# An antibody Fv against DprA-like DNA processing chain A

Our starting design is an antibody Fv that lies across a largely helical face of its target, DprA-like DNA processing chain A. Every structure and binding outcome here is predicted rather than measured.

The target: MRRVLITGSRVWKDRSLVWHALGIELQRSPNGLTVVHGACPYGGADDIADRWAWGMRQEGHNVVPEPHRADWESYGKAAGPIRNQLMVDLGADVCLAFPLGVSRGTRHCMAAAEKAGIPVINFGDRS

The starting design: VH: EVQLVESGAEVKKPGSSVKVSCKASGDSFDNKAFSWVRQAPGQGLEWMGGIHALFGLTNYAQKFQGRVTITADESTSTAYMELSSLRSEDTAVYYCARPKEGEDDEEDYFAGMHVWGQGTTVTVSS VL: QSALTQPASVSGSLGQSVTISCTGSSSKIFQYQLLSWYQQHPGKAPNLMIYDFKRPSGVSNRFSGSKSGNTASLTISGLQAEDEADYYCSSLTFTPSAVFGGGTKLTVL

Computed backbone of the complex, before any changes:
């Protein structure tokens, strides 16, 4: 089952782009799609991807949301990077990235994915 | 501020094609989703398809799949919709529409069409 | 584009409130879709009124959106003559694509 890692800004707004990118990955996967994301409580790319995954699953597609919440209570400021590295260590076939401006957490996840040999497709960094 | 200017009215014969243009100004064309929506006389709005101009990603309504082609030309800031194999029921006003950049983080492509062209009337008659 | 059902017409009196409904085919799917509302006066292009329960800049606070189960609602309070128009709901499907409801003619009495 193909695994897609989503990383992106908590203020990402372009829902149609995220959904289109996920749709392309589903078309490439005859056995279905797992949508791996950081479950950002503030919304953004993670929330957009999660809604797509649940909506597609309810329509009968073989799509599985896989949220990974950061444990801020246990790890404080390190929780985000730890969660990002965990997601990368679990493996993915591709990383879809939606950075806006600095987006330190998103770029950290992108770098971790690249180091692990996971292809990264960057949909941000446009003017 | 964003403005969309569509090409002029067209009269076409059945079986021919029409290509409507939509020239954008006021913000970056290549960063926007762009929709084409039509309205037959006395009827409701009908989404035909769209393009995410930056990535060239297109999607078409099932009804128009195979007859509609939506393209964008970044160098002229112009989107195009071409509808082939025209019939009388394709007589309609054709709108281009897009989200408005700079609305306080609330814009979403295809569903948040804030900016509309004034429409292009296409009449299909023999 | 028959996935969203609207009444053909509704009416309300000046100064009163009116609600226009938009019903999806499945409550399981509808909760994940983004819903928008457009106003269209005769001979004019549509105008976005509500986007995911929010009003774009320049839209009166008399307009509000809500959603429950498989039904979205546009509520217009303090009806004015200029509110007489056609109203369309629209959803963003997961492909993604837009789907419009059939439209509702609002008559202000």
């Amino acid at each position: 089952m193909r695994r897609v890692l989503i990383t992106g800004s908590r203020v990402w707004k372009d829902r149609s782009l995220v959904w289109h990118a996920l749709g392309i990955e589903l078309q490439r996967s005859p056995n279905g799609l797992t949508v791996v994301h950081g479950a950002c409580p503030y919304g953004g790319a993670d929330d957009i991807a999660d809604r797509w995954a649940w909506g597609m699953r309810q329509e009968g597609h073989n799509v599985v949301p896989e949220p990974h919440r950061a444990d801020w209570e246990s790890y404080g400021k390190a929780a985000g990077p730890i969660r990002n590295q965990l997601m990368v260590d679990l493996g993915a076939d591709v990383c879809l990235a939606f950075p806006l401006g600095v987006s330190r957490g998103t770029r950290h996840c992108m770098a971790a994915a690249e180091k692990a040999g996971i292809p990264v497709i960057n949909f941000g960094d446009r003017s | 501020e964003v403005q969309l200017v569509e090409s002029g009215a067209e009269v076409k014969k059945p079986g021919s094609s029409v290509k409507v243009s939509c020239k954008a100004s006021g913000d970056s064309f290549d960063n926007k989703a762009f929709s084409w929506v039509r309205q037959a006389p006395g009827q409701g709005l009908e989404w035909m398809g769209g393009i995410h101009a930056l990535f060239g990603l297109t999607n078409y309504a099932q009804k128009f799949q195979g007859r509609v082609t939506i393209t964008a030309d970044e160098s002229t800031s112009t989107a195009y919709m071409e509808l082939s194999s025209l019939r009388s029921e394709d007589t309609a006003v054709y709108y281009c529409a897009r989200p408005k950049e700079g609305e306080d983080d609330e814009e979403d492509y295809f569903a948040g069409m804030h900016v509309w062209g004034q429409g292009t009337t296409v009449t299909v008659s023999s | 584009q028959s996935a969203l059902t609207q009444p053909a017409s509704v009416s309300g009196s000046l100064g009163q409130s009116v609600t226009i409904s938009c019903t999806g085919s499945s409550s399981k799917i509808f909760q994940y879709q983004l819903l928008s509302w457009y106003q269209q006066h005769p001979g004019k292009a549509p105008n976005l009124m509500i986007y995911d329960f929010k009003r774009p800049s320049g839209v009166s606070n008399r307009f509000s959106g809500s959603k429950s189960g498989n039904t979205a609602s546009l509520t217009i309070s303090g009806l004015q003559a200029e509110d007489e128009a056609d109203y369309y709901c629209s959803s963003l499907t997961f492909t993604p694509s837009a789907v419009f409801g059939g439209g509702t003619k609002l008559t202000v009495l």

Numbering runs sequentially along each chain, and binder residues are labelled heavy or light.

Light Phe94 rests among target Trp19, Trp52, Gly55, Met56 and Glu59, while light Tyr32 covers target Trp54 and Gly55. Across the interface, heavy Leu54, Phe55 and Leu57 meet a patch formed by target Leu17, His20, Phe123 and Arg126. Each trial makes replacements in the best design so far, which we call the incumbent.

## Heavy CDR2 and the CDR3 loops

Trial 1 is heavy Phe55Leu + Phe110Thr, and with it the binder is predicted to grip the target worse. Heavy Phe55 spans target Leu17, Phe123 and Arg126, whereas leucine reaches only Leu17. Heavy position 110 just grazes the target either way. Losing the ring at heavy 55 is a plausible cost, though we cannot separate the replacements.

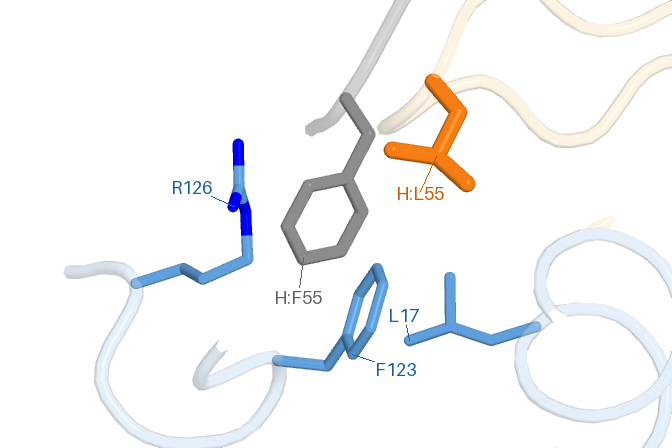
Heavy Phe55Leu, with the old side chain in gray, the new one in orange, and target Leu17, Phe123 and Arg126 in blue. The close-ups each come from a single predicted structure, whose polar contacts are dashed; some don't hold up in repeat predictions, and the text doesn't count them.

Trial 2 is light Phe94Leu, which according to the structural model increases binding. Leucine gives up target Glu59 but stays against Trp19, Trp52, Gly55 and Met56, and its backbone still hydrogen-bonds to Trp52. Elsewhere, light Leu34 reaches target Trp19, and the backbone of heavy Tyr109 bonds to target Ser16. Perhaps a smaller hydrophobic side chain lets the neighbouring loops settle closer. This becomes the incumbent.

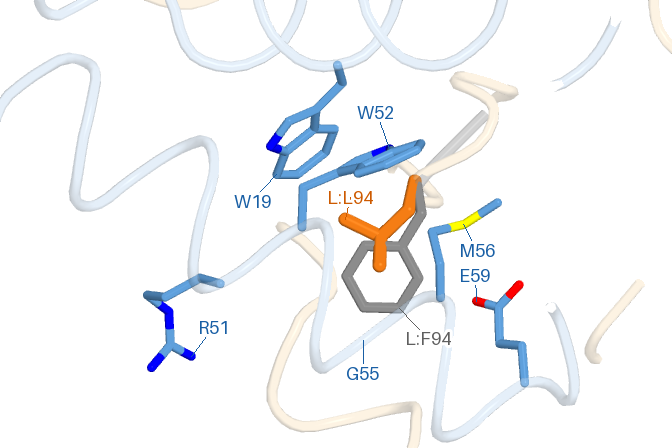
Light Phe94Leu among target Trp19, Trp52, Gly55, Met56 and Glu59.

Upon heavy Glu106Tyr + light Thr95Asn, in trial 3, the complex is expected to form less readily. Both old residues brush the target, and neither new one holds a contact. The cost may lie nearby: despite some new packing, heavy Asp108 loses its salt bridge to target Arg15, and heavy Tyr109 its backbone bond to target Ser16.

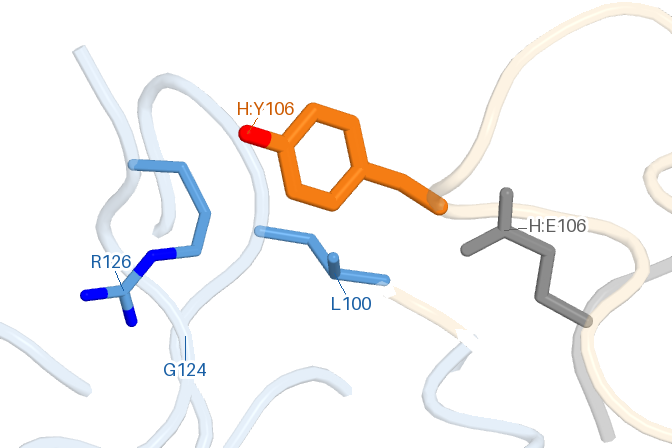
Heavy Glu106Tyr with target Leu100, Gly124 and Arg126, the old binder overlaid on the new pose.

## Heavy CDR3 and light CDR1

With heavy Tyr109Phe + heavy Phe110Ile + light Ile29Asp, in trial 4, the modelled grip is far worse. Heavy Tyr109 lies along target Asp14, Ser16 and Leu17 and hydrogen-bonds to His20. Phenylalanine, lacking the hydroxyl, keeps only Asp14. Light position 29 loses target Glu59, which an aspartate might repel, and heavy 110 loses its faint contacts. The whole pose shifts, so no single replacement can take the blame.

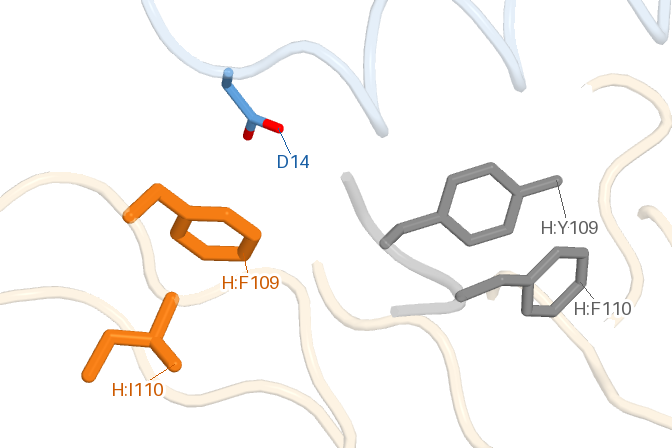
Heavy Tyr109Phe + Phe110Ile with target Asp14, the old binder overlaid on the new pose.

Trial 5, heavy Tyr109His + light Ile29His + light Tyr32Asp, decreases computed binding. Neither histidine keeps a steady hold on the target. Light Tyr32 lies against target Arg51, Trp54 and Gly55, while the short aspartate only skims Trp19. Packing is lost on both chains, and new contacts elsewhere apparently cannot compensate.

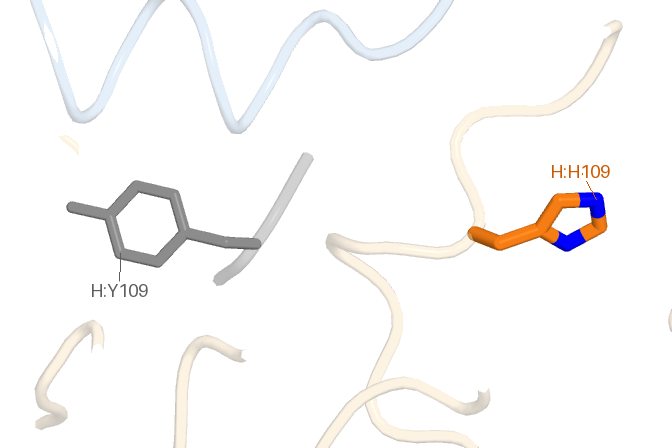
Heavy Tyr109His, the old binder overlaid on the new pose, with no target residue near enough to draw.

Trial 6 is light Tyr32Val alone, and the complex is predicted to form less readily. Valine also abandons target Arg51, Trp54 and Gly55 for a glancing touch on Trp19. Being hydrophobic seems insufficient here. Glycine leaves a flat spot on a helix, and a broad ring probably covers it as a short side chain cannot.

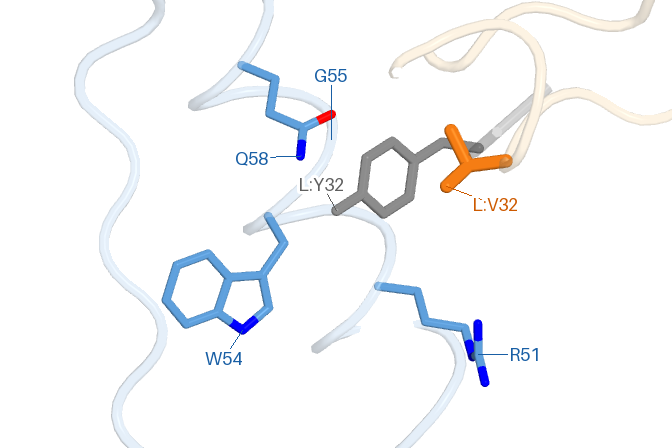
Light Tyr32Val beside target Arg51, Trp54, Gly55 and Gln58.

## Around target Trp19 and His20

With heavy Thr58Ile + Glu106Asn, in trial 7, the binder is expected to grip better. Heavy position 58 bonds to target His20 through its backbone both before and after. Heavy Glu106 grazes target Asp14, and asparagine makes no lasting contact in this structure. Removing a negative charge near another may help, but the contacts do not explain the gain. Both replacements enter the incumbent.

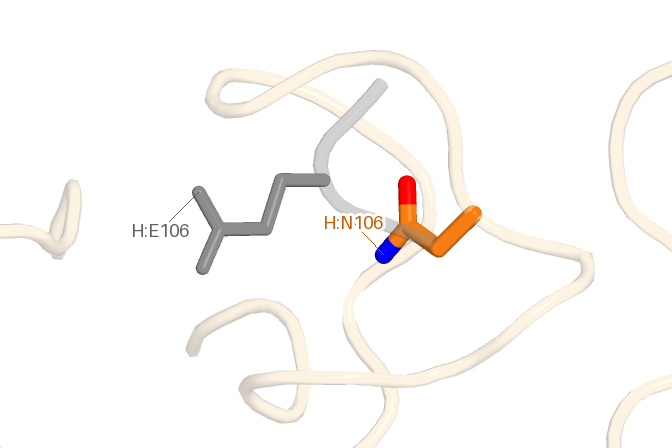
Heavy Glu106Asn, the old binder overlaid on the new pose, with no target residue in drawing range.

Trial 8, light Ile29Asn + Leu94Pro, greatly decreases binding according to the model. Beforehand, light Ile29 touches target Glu59, and light Leu94 occupies the patch around target Trp19 and Trp52. Afterwards, the binder cannot be placed reliably, so we have no new contacts to read. Proline restricts the backbone and lacks an amide hydrogen, which could upset the bond to target Trp52.

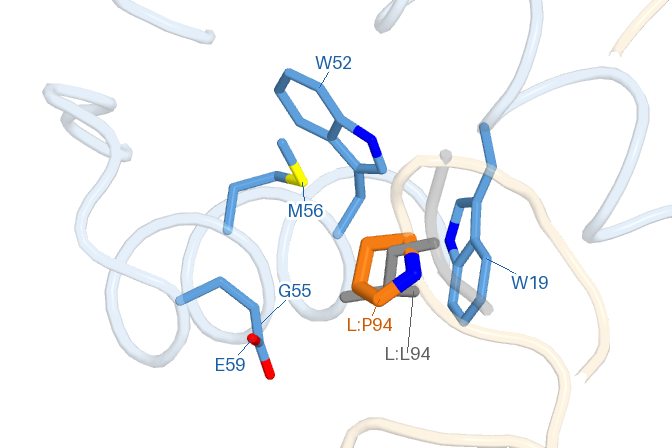
Light Leu94Pro with target Trp19, Trp52, Gly55, Met56 and Glu59.

Upon heavy Leu57Asn + Glu107Trp, in trial 9, the modelled complex forms far less readily. Yet heavy 57 still leans on target His20, heavy 107 still brushes target Asp14, and heavy Asn106 even gains contacts. Heavy Tyr109 does lose its hydrogen bond to target His20, but the contacts hardly account for so large a drop.

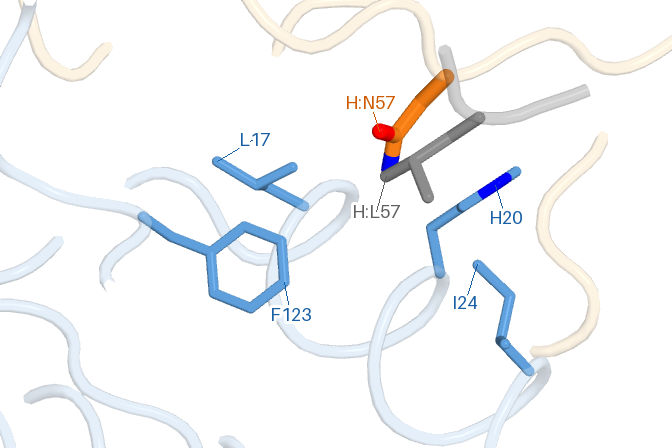
Heavy Leu57Asn near target Leu17, His20, Ile24 and Phe123.

With heavy Glu107Tyr + heavy Phe110Asn + light Leu92Phe, in trial 10, the predicted grip is much worse. The heavy positions remain marginal, while light Phe92 keeps target Trp19 and adds Ser16. Meanwhile, light Gln31 loses a backbone bond to target Arg51, and light Tyr32 leaves target Trp54. Possibly the added bulk lifts light CDR1 from its helix.

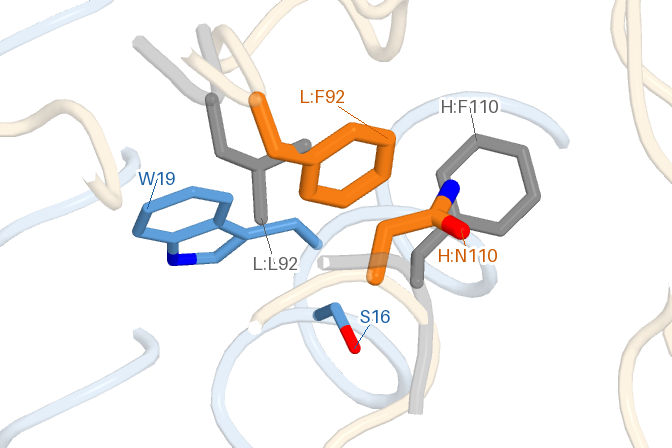
Light Leu92Phe + heavy Phe110Asn with target Ser16 and Trp19.

## Heavy CDR2 and the target's C-terminal stretch

Trial 11, heavy Phe55His + Glu107Val + Ala111Tyr, increases modelled binding. Histidine keeps a flat ring against target Leu17 and Phe123, while the valine and tyrosine merely skim target Asp14 and Arg15, respectively. The new packing appears elsewhere: heavy Asn59 meets target His20 and hydrogen-bonds to it, and heavy Asn106 settles against target Trp12. The replacements share the credit, and all join the incumbent.

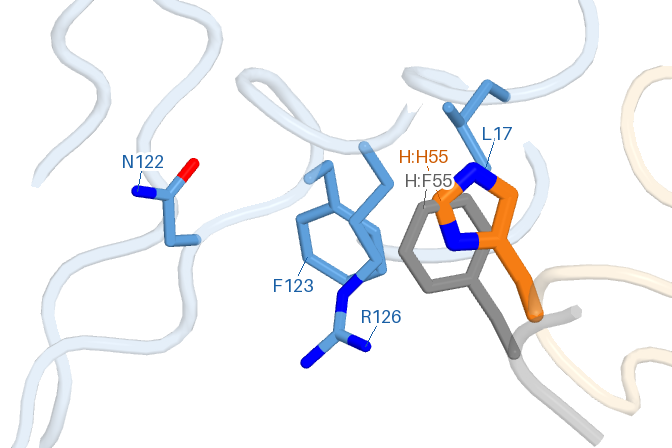
Heavy Phe55His beside target Leu17, Asn122, Phe123 and Arg126.

Upon heavy Leu54Tyr + heavy Leu57Lys + light Asp52Trp, in trial 12, the complex is expected to form far less readily. In the incumbent, heavy Leu54 rests on target Arg126, heavy Leu57 rests on target His20, and light Asp52 pairs with target Arg15. The variant has no dependable pose. Tryptophan cannot make that salt bridge, and lysine brings charge to a packing site, so either might contribute.

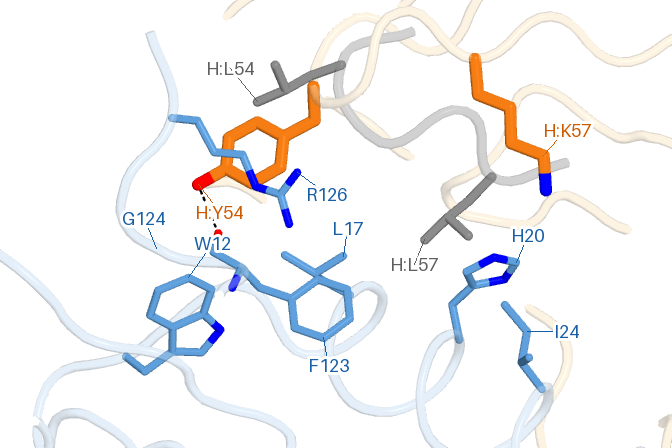
Heavy Leu54Tyr + Leu57Lys with target residues including Leu17, His20, Phe123 and Arg126.

With heavy Asn31Lys + Asp105Tyr, in trial 13, the computed grip is far worse. Both positions lose their faint touch on the target's tail. Although other contacts appear, heavy Asn106 loses its packing on target Trp12 and its bond to Lys13, and heavy Asn59 loses its bond to target His20. Both replacements shift the charge in the positive direction, which may sit poorly near target Arg126.

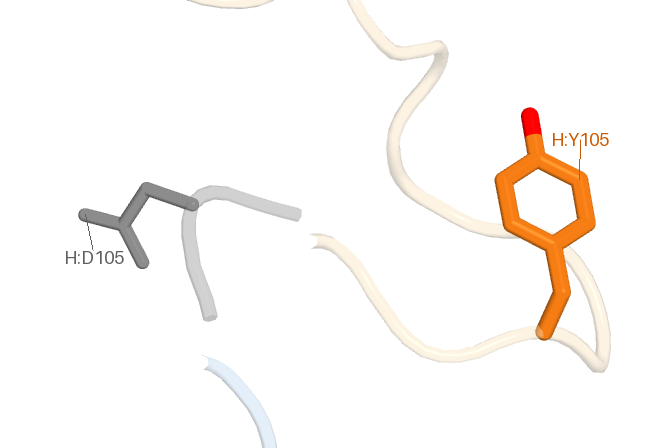
Heavy Asp105Tyr, the old binder overlaid on the new pose, with no target residue close enough to show.

## The target loop from Trp12 to Asp14

Trial 14 is heavy Asn106Tyr, which decreases binding in the model. In this incumbent, asparagine nestles against target Trp12, Lys13 and Leu100 and hydrogen-bonds to the backbone of Lys13 and Asp14. Tyrosine retains only the packing on Lys13. A compact amide, able to donate and accept hydrogen bonds, likely suits this exposed backbone better than a ring does.

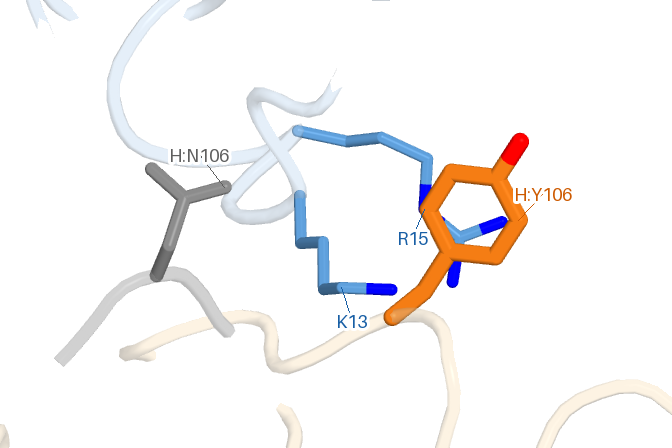
Heavy Asn106Tyr with target Lys13 and Arg15, the old binder overlaid on the new pose.

Upon heavy Asn106Gly, in trial 15, the complex is predicted to form less readily. Glycine keeps none of the asparagine's contacts, and heavy Asn59 loses its bond to target His20, as it does with tyrosine. Larger and smaller residues both fall short, suggesting that the amide itself matters.

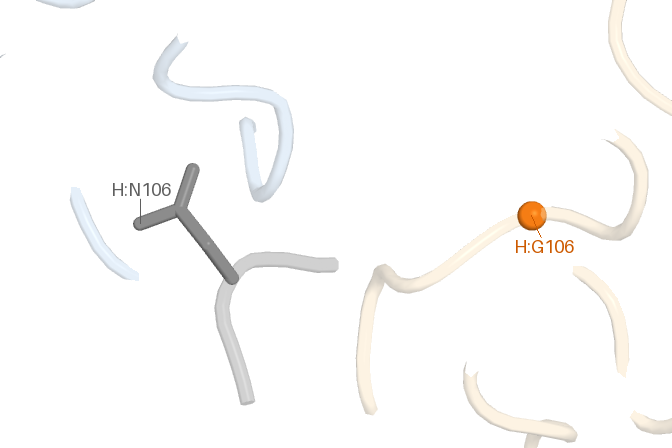
Heavy Asn106Gly, the old binder overlaid on the new pose, with no target residue near enough to draw.

## The interface as a whole

The best design is the incumbent from trial 11, carrying light Phe94Leu and heavy Phe55His + Thr58Ile + Glu106Asn + Glu107Val + Ala111Tyr. Its interface is confidently modelled, and its predicted binding is far better than at the start.

Its sequence: VH: EVQLVESGAEVKKPGSSVKVSCKASGDSFDNKAFSWVRQAPGQGLEWMGGIHALHGLINYAQKFQGRVTITADESTSTAYMELSSLRSEDTAVYYCARPKEGEDDNVDYFYGMHVWGQGTTVTVSS VL: QSALTQPASVSGSLGQSVTISCTGSSSKIFQYQLLSWYQQHPGKAPNLMIYDFKRPSGVSNRFSGSKSGNTASLTISGLQAEDEADYYCSSLTLTPSAVFGGGTKLTVL

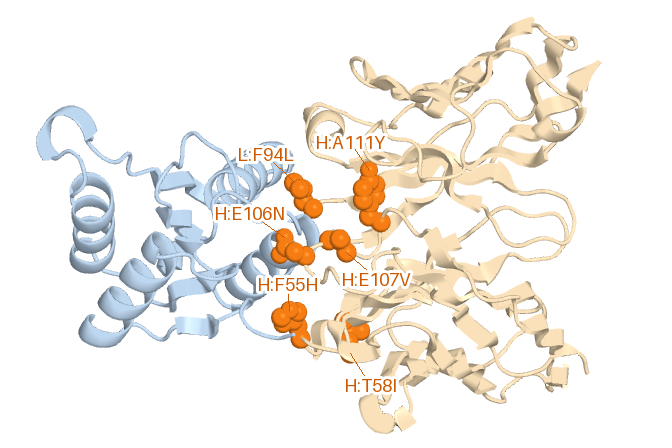
The whole final complex, with the target pale blue, the binder pale orange, and side chains that differ from the start as orange spheres.

So what does this target want? On the light chain, the predictions favour leucine at 94, in the hydrophobic patch around target Trp19 and Trp52, and tyrosine's broad ring at 32, over target Trp54 and Gly55. On the heavy chain, they favour asparagine at 106, bonding to the backbone of target Lys13 and Asp14. Single replacements support each of these choices.

Combined replacements give less certain guidance. They favour a ring at heavy 55 against target Leu17 and Phe123, leucine at heavy 57 and tyrosine at heavy 109 around target His20, and an acid at light 52 opposite target Arg15. With the same caution, the predictions argue against proline at light 94, extra bulk at light 92, polar residues at light 29, and added positive charge near the target's tail.